# Changes to a minibinder against an NlpC/P60 protein

The target was an NlpC/P60 domain-containing protein from Enterobacteriaceae.

Target sequence: MRFAPFTRQRHHNREQIKQHPEWFPAPLKASDRRWQALAENNHFLSSDHLHNITEVAIHRLEQQLGKPYVWGGTRPDQGFDCSGLVFYAYNKILEAKLPRTANEMYHYRRATIVANNDLRRGDLLFFHIHSREIADHMGVYLGDGQFIESLRTGETIRVSRLAEPFWQDHFLGARRILTEEIIL

Starting binder: QEIEFSEEEKEQFEEPKEEFEEFLEEYEEVMGQPANLKEKALVLDIFKKLNNIPDKFYIVLIEEL

Predicted complex (target, then binder):
Amino acid sequence: MRFAPFTRQRHHNREQIKQHPEWFPAPLKASDRRWQALAENNHFLSSDHLHNITEVAIHRLEQQLGKPYVWGGTRPDQGFDCSGLVFYAYNKILEAKLPRTANEMYHYRRATIVANNDLRRGDLLFFHIHSREIADHMGVYLGDGQFIESLRTGETIRVSRLAEPFWQDHFLGARRILTEEIIL
Amino acid sequence: QEIEFSEEEKEQFEEPKEEFEEFLEEYEEVMGQPANLKEKALVLDIFKKLNNIPDKFYIVLIEEL
């Protein structure tokens, strides 16, 4: 009978935890110096975790493609406004919830300001459609010049290209919130 | 919103979930204290890597922390 893979895996996992403390986050009470020193140089987690969390957020966004724009919307069964889409997609994978509006997210103090040539998948893109100074629209960068966004009533959540003149003419800037310090 | 699973996937998901819960309990025993939410997410990443957990199940596990 080959029903032992999880039983053998459980035993193996327990051994790995004890044998490889350097793979795991440092304990909240840092009484064991081995854990403290090892956690500072933990390469097993750092690149994989940020990537994995980013892809969870992107997956949550992409599941909403084709759903309607709804002013004030924050739910898949309802539809979304621009920031409601991001609020929904990101707040499950962050330590603290984002503020609700695009302009609050644009001014979020924990976010990193991102130069146009440094865009990464998951970065927030902000636009001033009706105002010269207020971020009144936003989307999420997907890579390769593309971003997902929910613009206005009568339209659906879609992928748009940042290089199109309309988006270039209204682009306000980019912010990065998917960092090791902010994500779960 | 939940990721939609086929009926076969729903049956498959319960076992990885139970295995992760046990893995997390063992981590907490070794640490001598409960894991906070961020530590749980990091431990889940280790579990995913060690057990080749499909992305579809990982997404649900991270959402349910």

Nothing was measured at the bench: every structure and outcome here was a computed prediction.

## Mutant 1

The binder received tryptophan in place of Val30 and valine in place of Met31, Ile46 and Tyr58. One would expect this mutant to bind far more weakly than the starting design, which remained the incumbent. Val58 lost tyrosine's packing against target Asn52 and Val56, while Trp30 traded target Lys18 for Pro21. Val31 and Val46 kept their partners, so the lost ring or the bulky tryptophan seemed likelier causes.

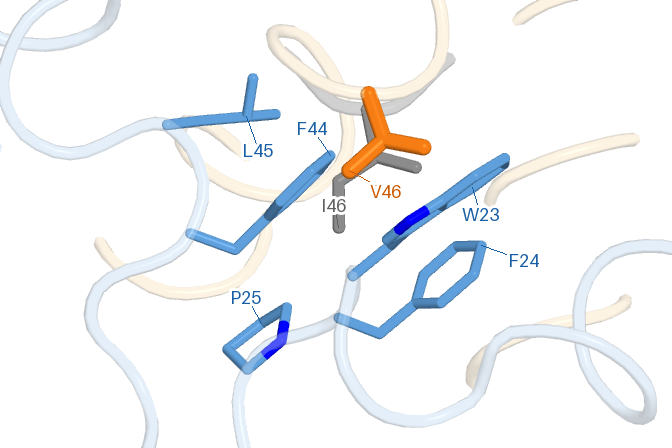
Valine (orange) in place of Ile46 (gray), with target Trp23, Phe24 and Leu45 in blue. Each close-up shows one of several predicted models, with close polar atoms joined by dashes; the text counts only contacts that most of the models share.

## Mutant 2

Aspartate in place of Glu26 and glutamine in place of Glu39 on the binder: predicted binding went up, making this the incumbent. Glu26 had engaged only target Arg14; the shorter Asp26 formed salt bridges to both Arg10 and Arg14 and hydrogen-bonded to Asn13. Gln39 stayed against target Pro25, adding Leu28 and a hydrogen bond to the Ala26 backbone, plausibly because an amide can donate one. Either change could have produced the gain.

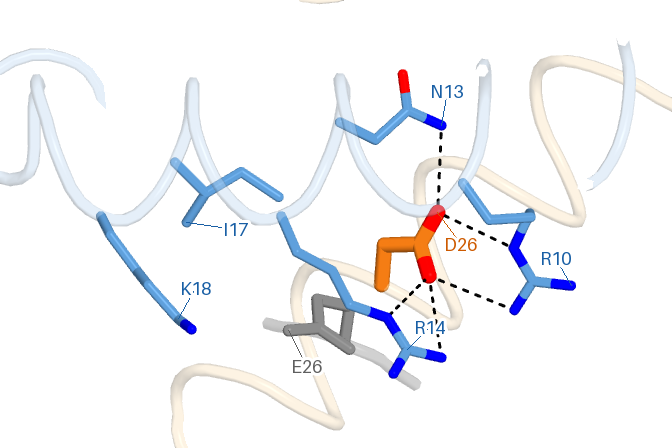
Aspartate in place of Glu26, with target Arg10, Asn13 and Arg14.

## Mutant 3

The model suggested that valine in place of Met31, with serine in place of Asn36, left recognition of the target about the same. Both smaller side chains kept the old contacts, Val31 with target Pro27 and Trp35, and Ser36 with target Leu28. The incumbent stayed.

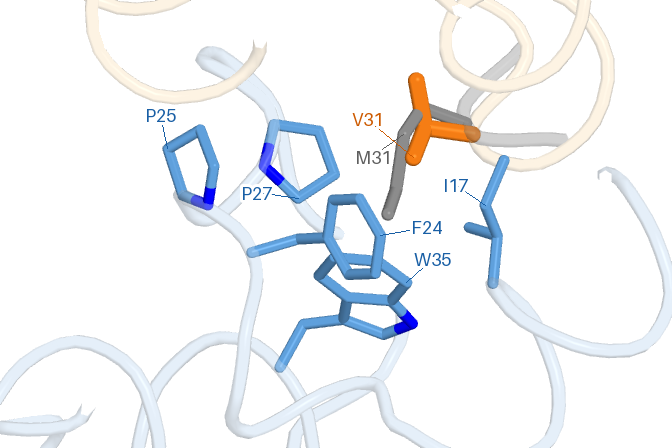
Valine in place of Met31, with target Pro27 and Trp35.

## Mutant 4

With phenylalanine in place of Tyr58 and aspartate in place of Glu63, one would expect binding about as tight as the incumbent's. Neither third-helix change was kept. Phe58 still lay against target Asn52 and Val56, suggesting that the hydroxyl was dispensable here, and Asp63 preserved the salt bridge to target Arg60.

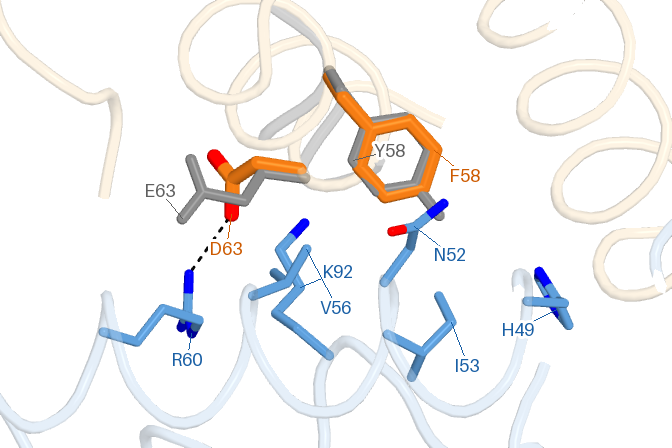
Phenylalanine in place of Tyr58 and aspartate in place of Glu63, with target Asn52, Val56 and Arg60.

## Mutant 5

Glutamate in place of Lys10, valine in place of Met31, threonine in place of Asp45 and isoleucine in place of Asp55: computed binding rose, and all four entered the incumbent. Asp55 had lacked a steady partner, whereas Ile55 rested against target Asn52 and Glu55. Thr45 kept the hydrogen bond to target His49 and shifted its packing from target Leu45 to Asp48. Removing two carboxylates near acidic target residues may have helped, though neither change was isolated. Position 10 stayed off the interface, and Val31 preserved methionine's contacts.

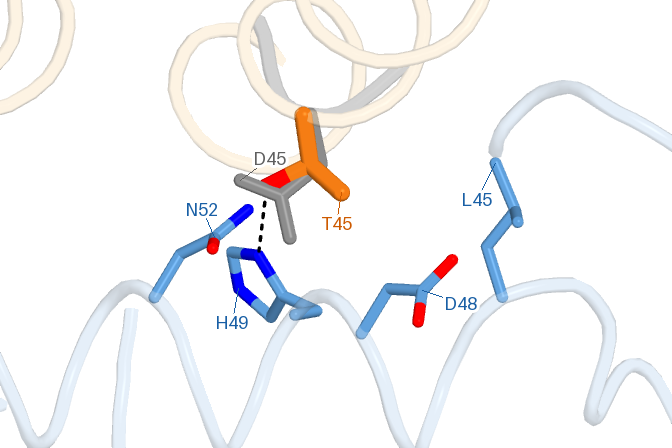
Threonine in place of Asp45, with target Asp48 and His49.

## Mutant 6

The model suggested that serine in place of Gln1, with phenylalanine in place of Tyr58, severely hindered recognition, and both were dropped. The mutant could not be placed reliably on the target. Gln1 had only grazed target Pro76 and Tyr88, and Phe58 had been tolerated in mutant 4, so the contacts did not explain this.

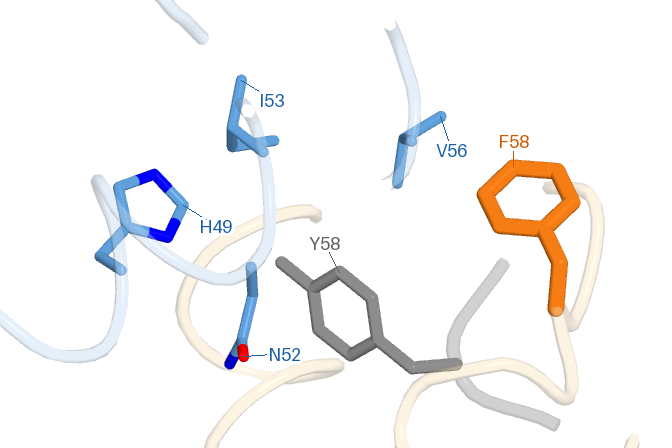
Phenylalanine in place of Tyr58, overlaid on the incumbent's pose, with target Asn52 and Val56.

## Mutant 7

Given aspartate in place of Glu22 and arginine in place of Lys38, one would expect about the same affinity as the incumbent, which stood. Asp22 added a salt bridge to target Arg10. Arg38 kept the pairing with target Glu95 but lost a hydrogen bond to the Ile183 backbone, perhaps offsetting that gain.

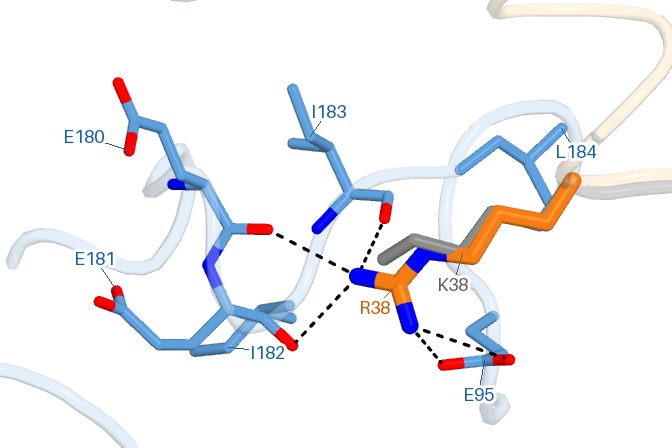
Arginine in place of Lys38, with target Glu95, Glu180 and Ile183.

## Mutant 8

Proline in place of Glu22, leucine in place of Tyr27, and tyrosine in place of Leu37 and Lys49: predicted binding fell sharply, and the incumbent stayed. No dependable bound structure emerged. Tyr27 had covered target Ile17, Phe24 and Pro25, Leu37 had met target Leu184, and Lys49 had paired with target Asp48. Disturbing these could have hurt, as could a proline inside the binder's first helix.

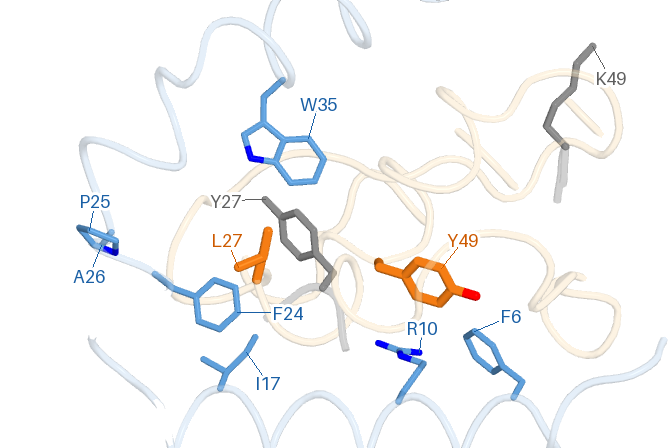
Leucine in place of Tyr27 and tyrosine in place of Lys49, with target Ile17, Phe24 and Pro25.

## Mutant 9

The model suggested that aspartate in place of Glu22, with glutamine in place of Leu42, made little difference to recognition. Asp22 again bridged to target Arg10, and Gln42 added target Leu45 to leucine's partners, Pro25 and His49. The extra contacts brought no evident benefit, and neither change was retained.

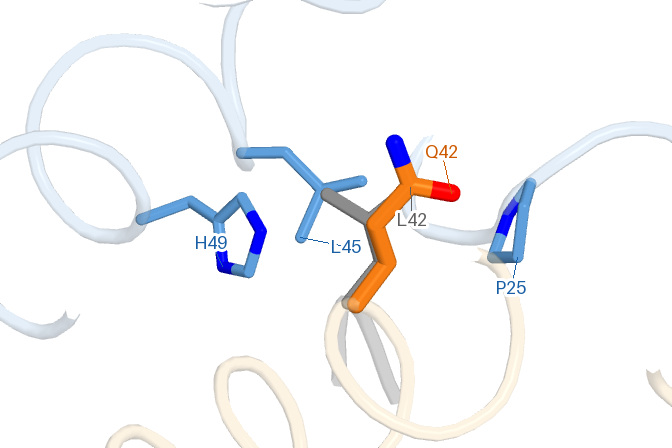
Glutamine in place of Leu42, with target Pro25, Leu45 and His49.

## Mutant 10

This mutant carried leucine in place of Val30, phenylalanine in place of Val43, glutamine in place of Tyr58 and tyrosine in place of Ile62. One would expect it to bind much more weakly than the incumbent, and it was discarded. The binder shifted: Phe43 moved from target Pro25 to Phe24, Gln58 left target Asn52 and Val56 for His59, and Tyr62 lost target Ile53 and Val56. Leu30 kept its partners. Lost third-helix packing was a plausible cause.

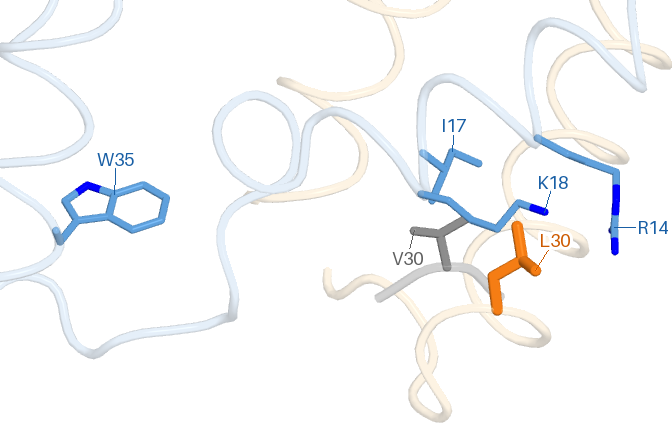
Leucine in place of Val30, with target Arg14, Ile17 and Lys18.

## Mutant 11

Lysine in place of Asp26 and Glu63, valine in place of Tyr27 and alanine in place of Leu65: modelled binding dropped steeply, leaving the incumbent unchanged. The binder's placement became uncertain. Asp26 had paired with target Arg10 and Arg14, and Glu63 with target Arg60, so the lysines probably turned attraction into repulsion. Valine also lacked Tyr27's ring and hydroxyl, while Leu65 had had no steady partner.

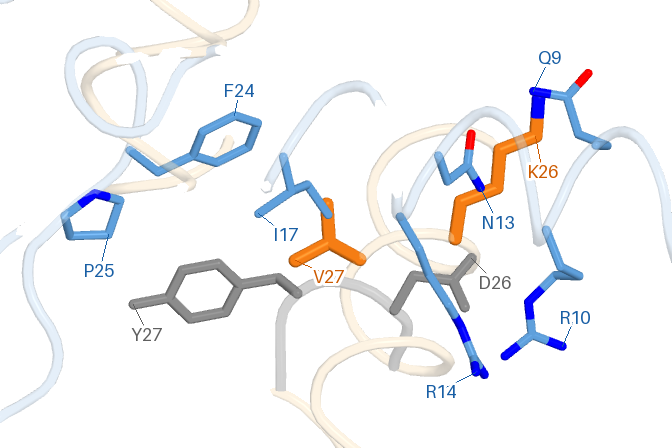
Lysine in place of Asp26 and valine in place of Tyr27, overlaid on the incumbent's pose, with target Arg10, Arg14 and Pro25.

## Mutant 12

The changes were glutamate in place of Asp26 and Gln39, lysine in place of Val31 and aspartate in place of Thr45. The model suggested that they hindered recognition, and none was kept. Three restored starting residues: Glu26 lost the salt bridges, Glu39 lost the hydrogen bond to target Ala26, and Asp45 held target His49 but left Asp48. Lys31 lost target Trp35 and only brushed Pro27 and Leu28, perhaps because a charge suited that nonpolar patch poorly.

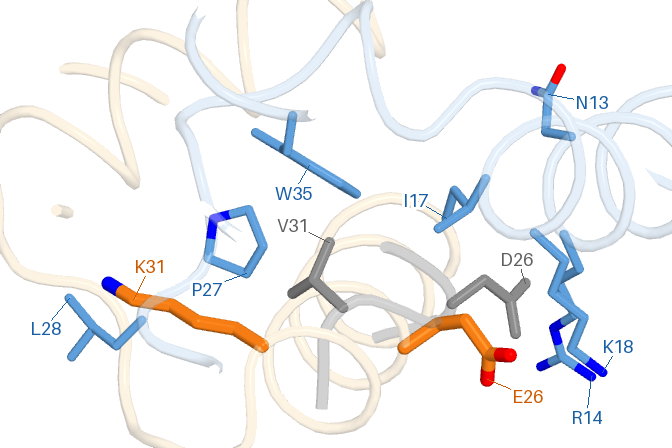
Glutamate in place of Asp26 and lysine in place of Val31, with target Arg14, Pro27 and Trp35.

## Mutant 13

With methionine in place of Gln33, glutamine in place of Leu42, serine in place of Thr45 and phenylalanine in place of Tyr58, one would expect binding roughly equal to the incumbent's. Met33 exchanged hydrogen bonds to the target backbone for packing along Pro27, Leu28 and Lys29. Ser45 hydrogen-bonded to target His49 and Asn52, while Gln42 and Phe58 retained the existing partners. The trades appeared to balance, and the incumbent stayed.

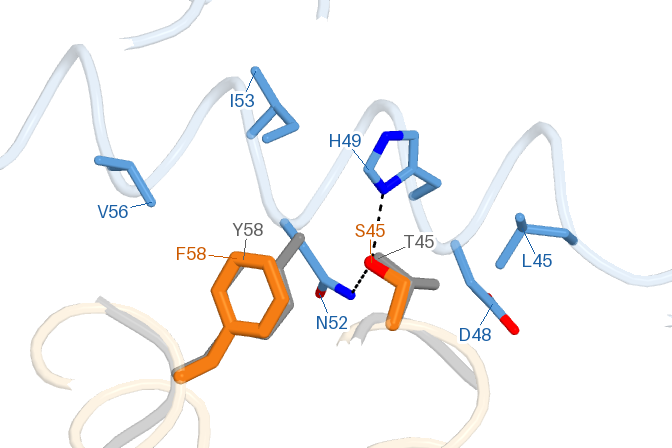
Serine in place of Thr45 and phenylalanine in place of Tyr58, with target His49, Asn52 and Val56.

## Mutant 14

Isoleucine in place of Gln39, serine in place of Thr45, arginine in place of Lys49 and phenylalanine in place of Tyr58: predicted binding was flat, so nothing was carried forward. Ile39 gave up the hydrogen bond to target Ala26 but reached Pro27 and Leu28, possibly compensating. Arg49 preserved the salt bridge to target Asp48, and Ser45 and Phe58 behaved as in mutant 13.

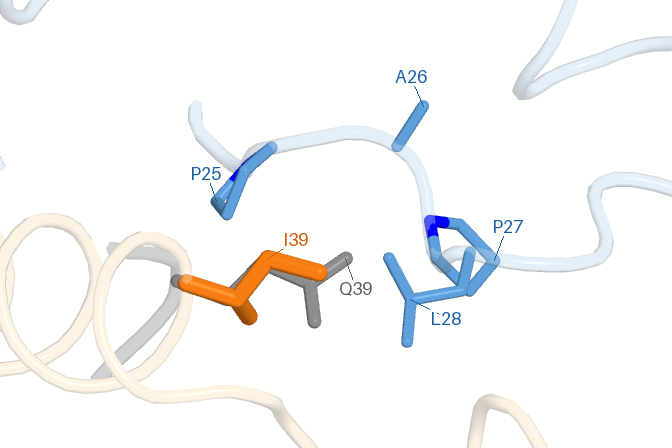
Isoleucine in place of Gln39, with target Pro25, Ala26, Pro27 and Leu28.

## Mutant 15

The binder received tryptophan in place of Ile3, serine in place of Gln33, leucine in place of Val43 and arginine in place of Glu63. The model suggested poorer recognition than the incumbent's, and the mutant was set aside. Arg63 lost the salt bridge to target Arg60, which probably repelled it, and Ser33 held target Leu28 but lost Lys29. Trp3 and Leu43 kept their old contacts, making them less obvious suspects.

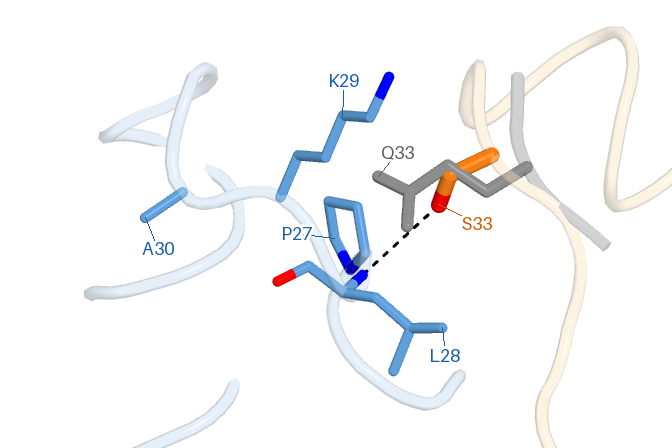
Serine in place of Gln33, with target Leu28 and Lys29.

## What the predictions favored

The best design was mutant 5, which differed from the start by Glu10, Asp26, Val31, Gln39, Thr45 and Ile55, and had a confidently predicted interface.

Final binder: QEIEFSEEEEEQFEEPKEEFEEFLEDYEEVVGQPANLKQKALVLTIFKKLNNIPIKFYIVLIEEL

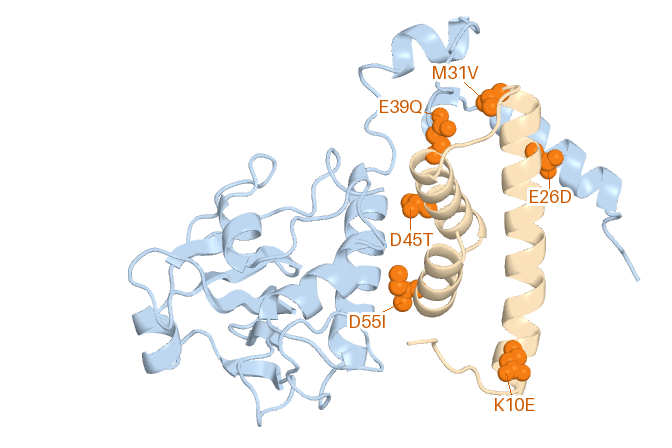
The final complex, with the target pale blue, the binder pale orange and the changed side chains as orange spheres.

The predictions favored matched charges around a nonpolar core, though changes always came in groups and individual roles remained inferences. On the binder's first helix, that meant a short acid at 26 for target Arg10 and Arg14, tyrosine at 27 for target Phe24 and Pro25, and modest nonpolar side chains at 30 and 31.

The second helix suited positive charges at 38 and 49, facing target Glu95 and Asp48, an uncharged residue at 39, and a small hydroxyl-bearing one at 45 for target His49. The third suited isoleucines at 55 and 62 and an aromatic ring at 58, along target Asn52 to Val56, plus an acid at 63 for target Arg60.

The predictions argued against positive charges at binder positions 26, 31 and 63, losing the ring at 27 or 58, proline within the first helix, and bulky aromatics at 30, 43 or 62.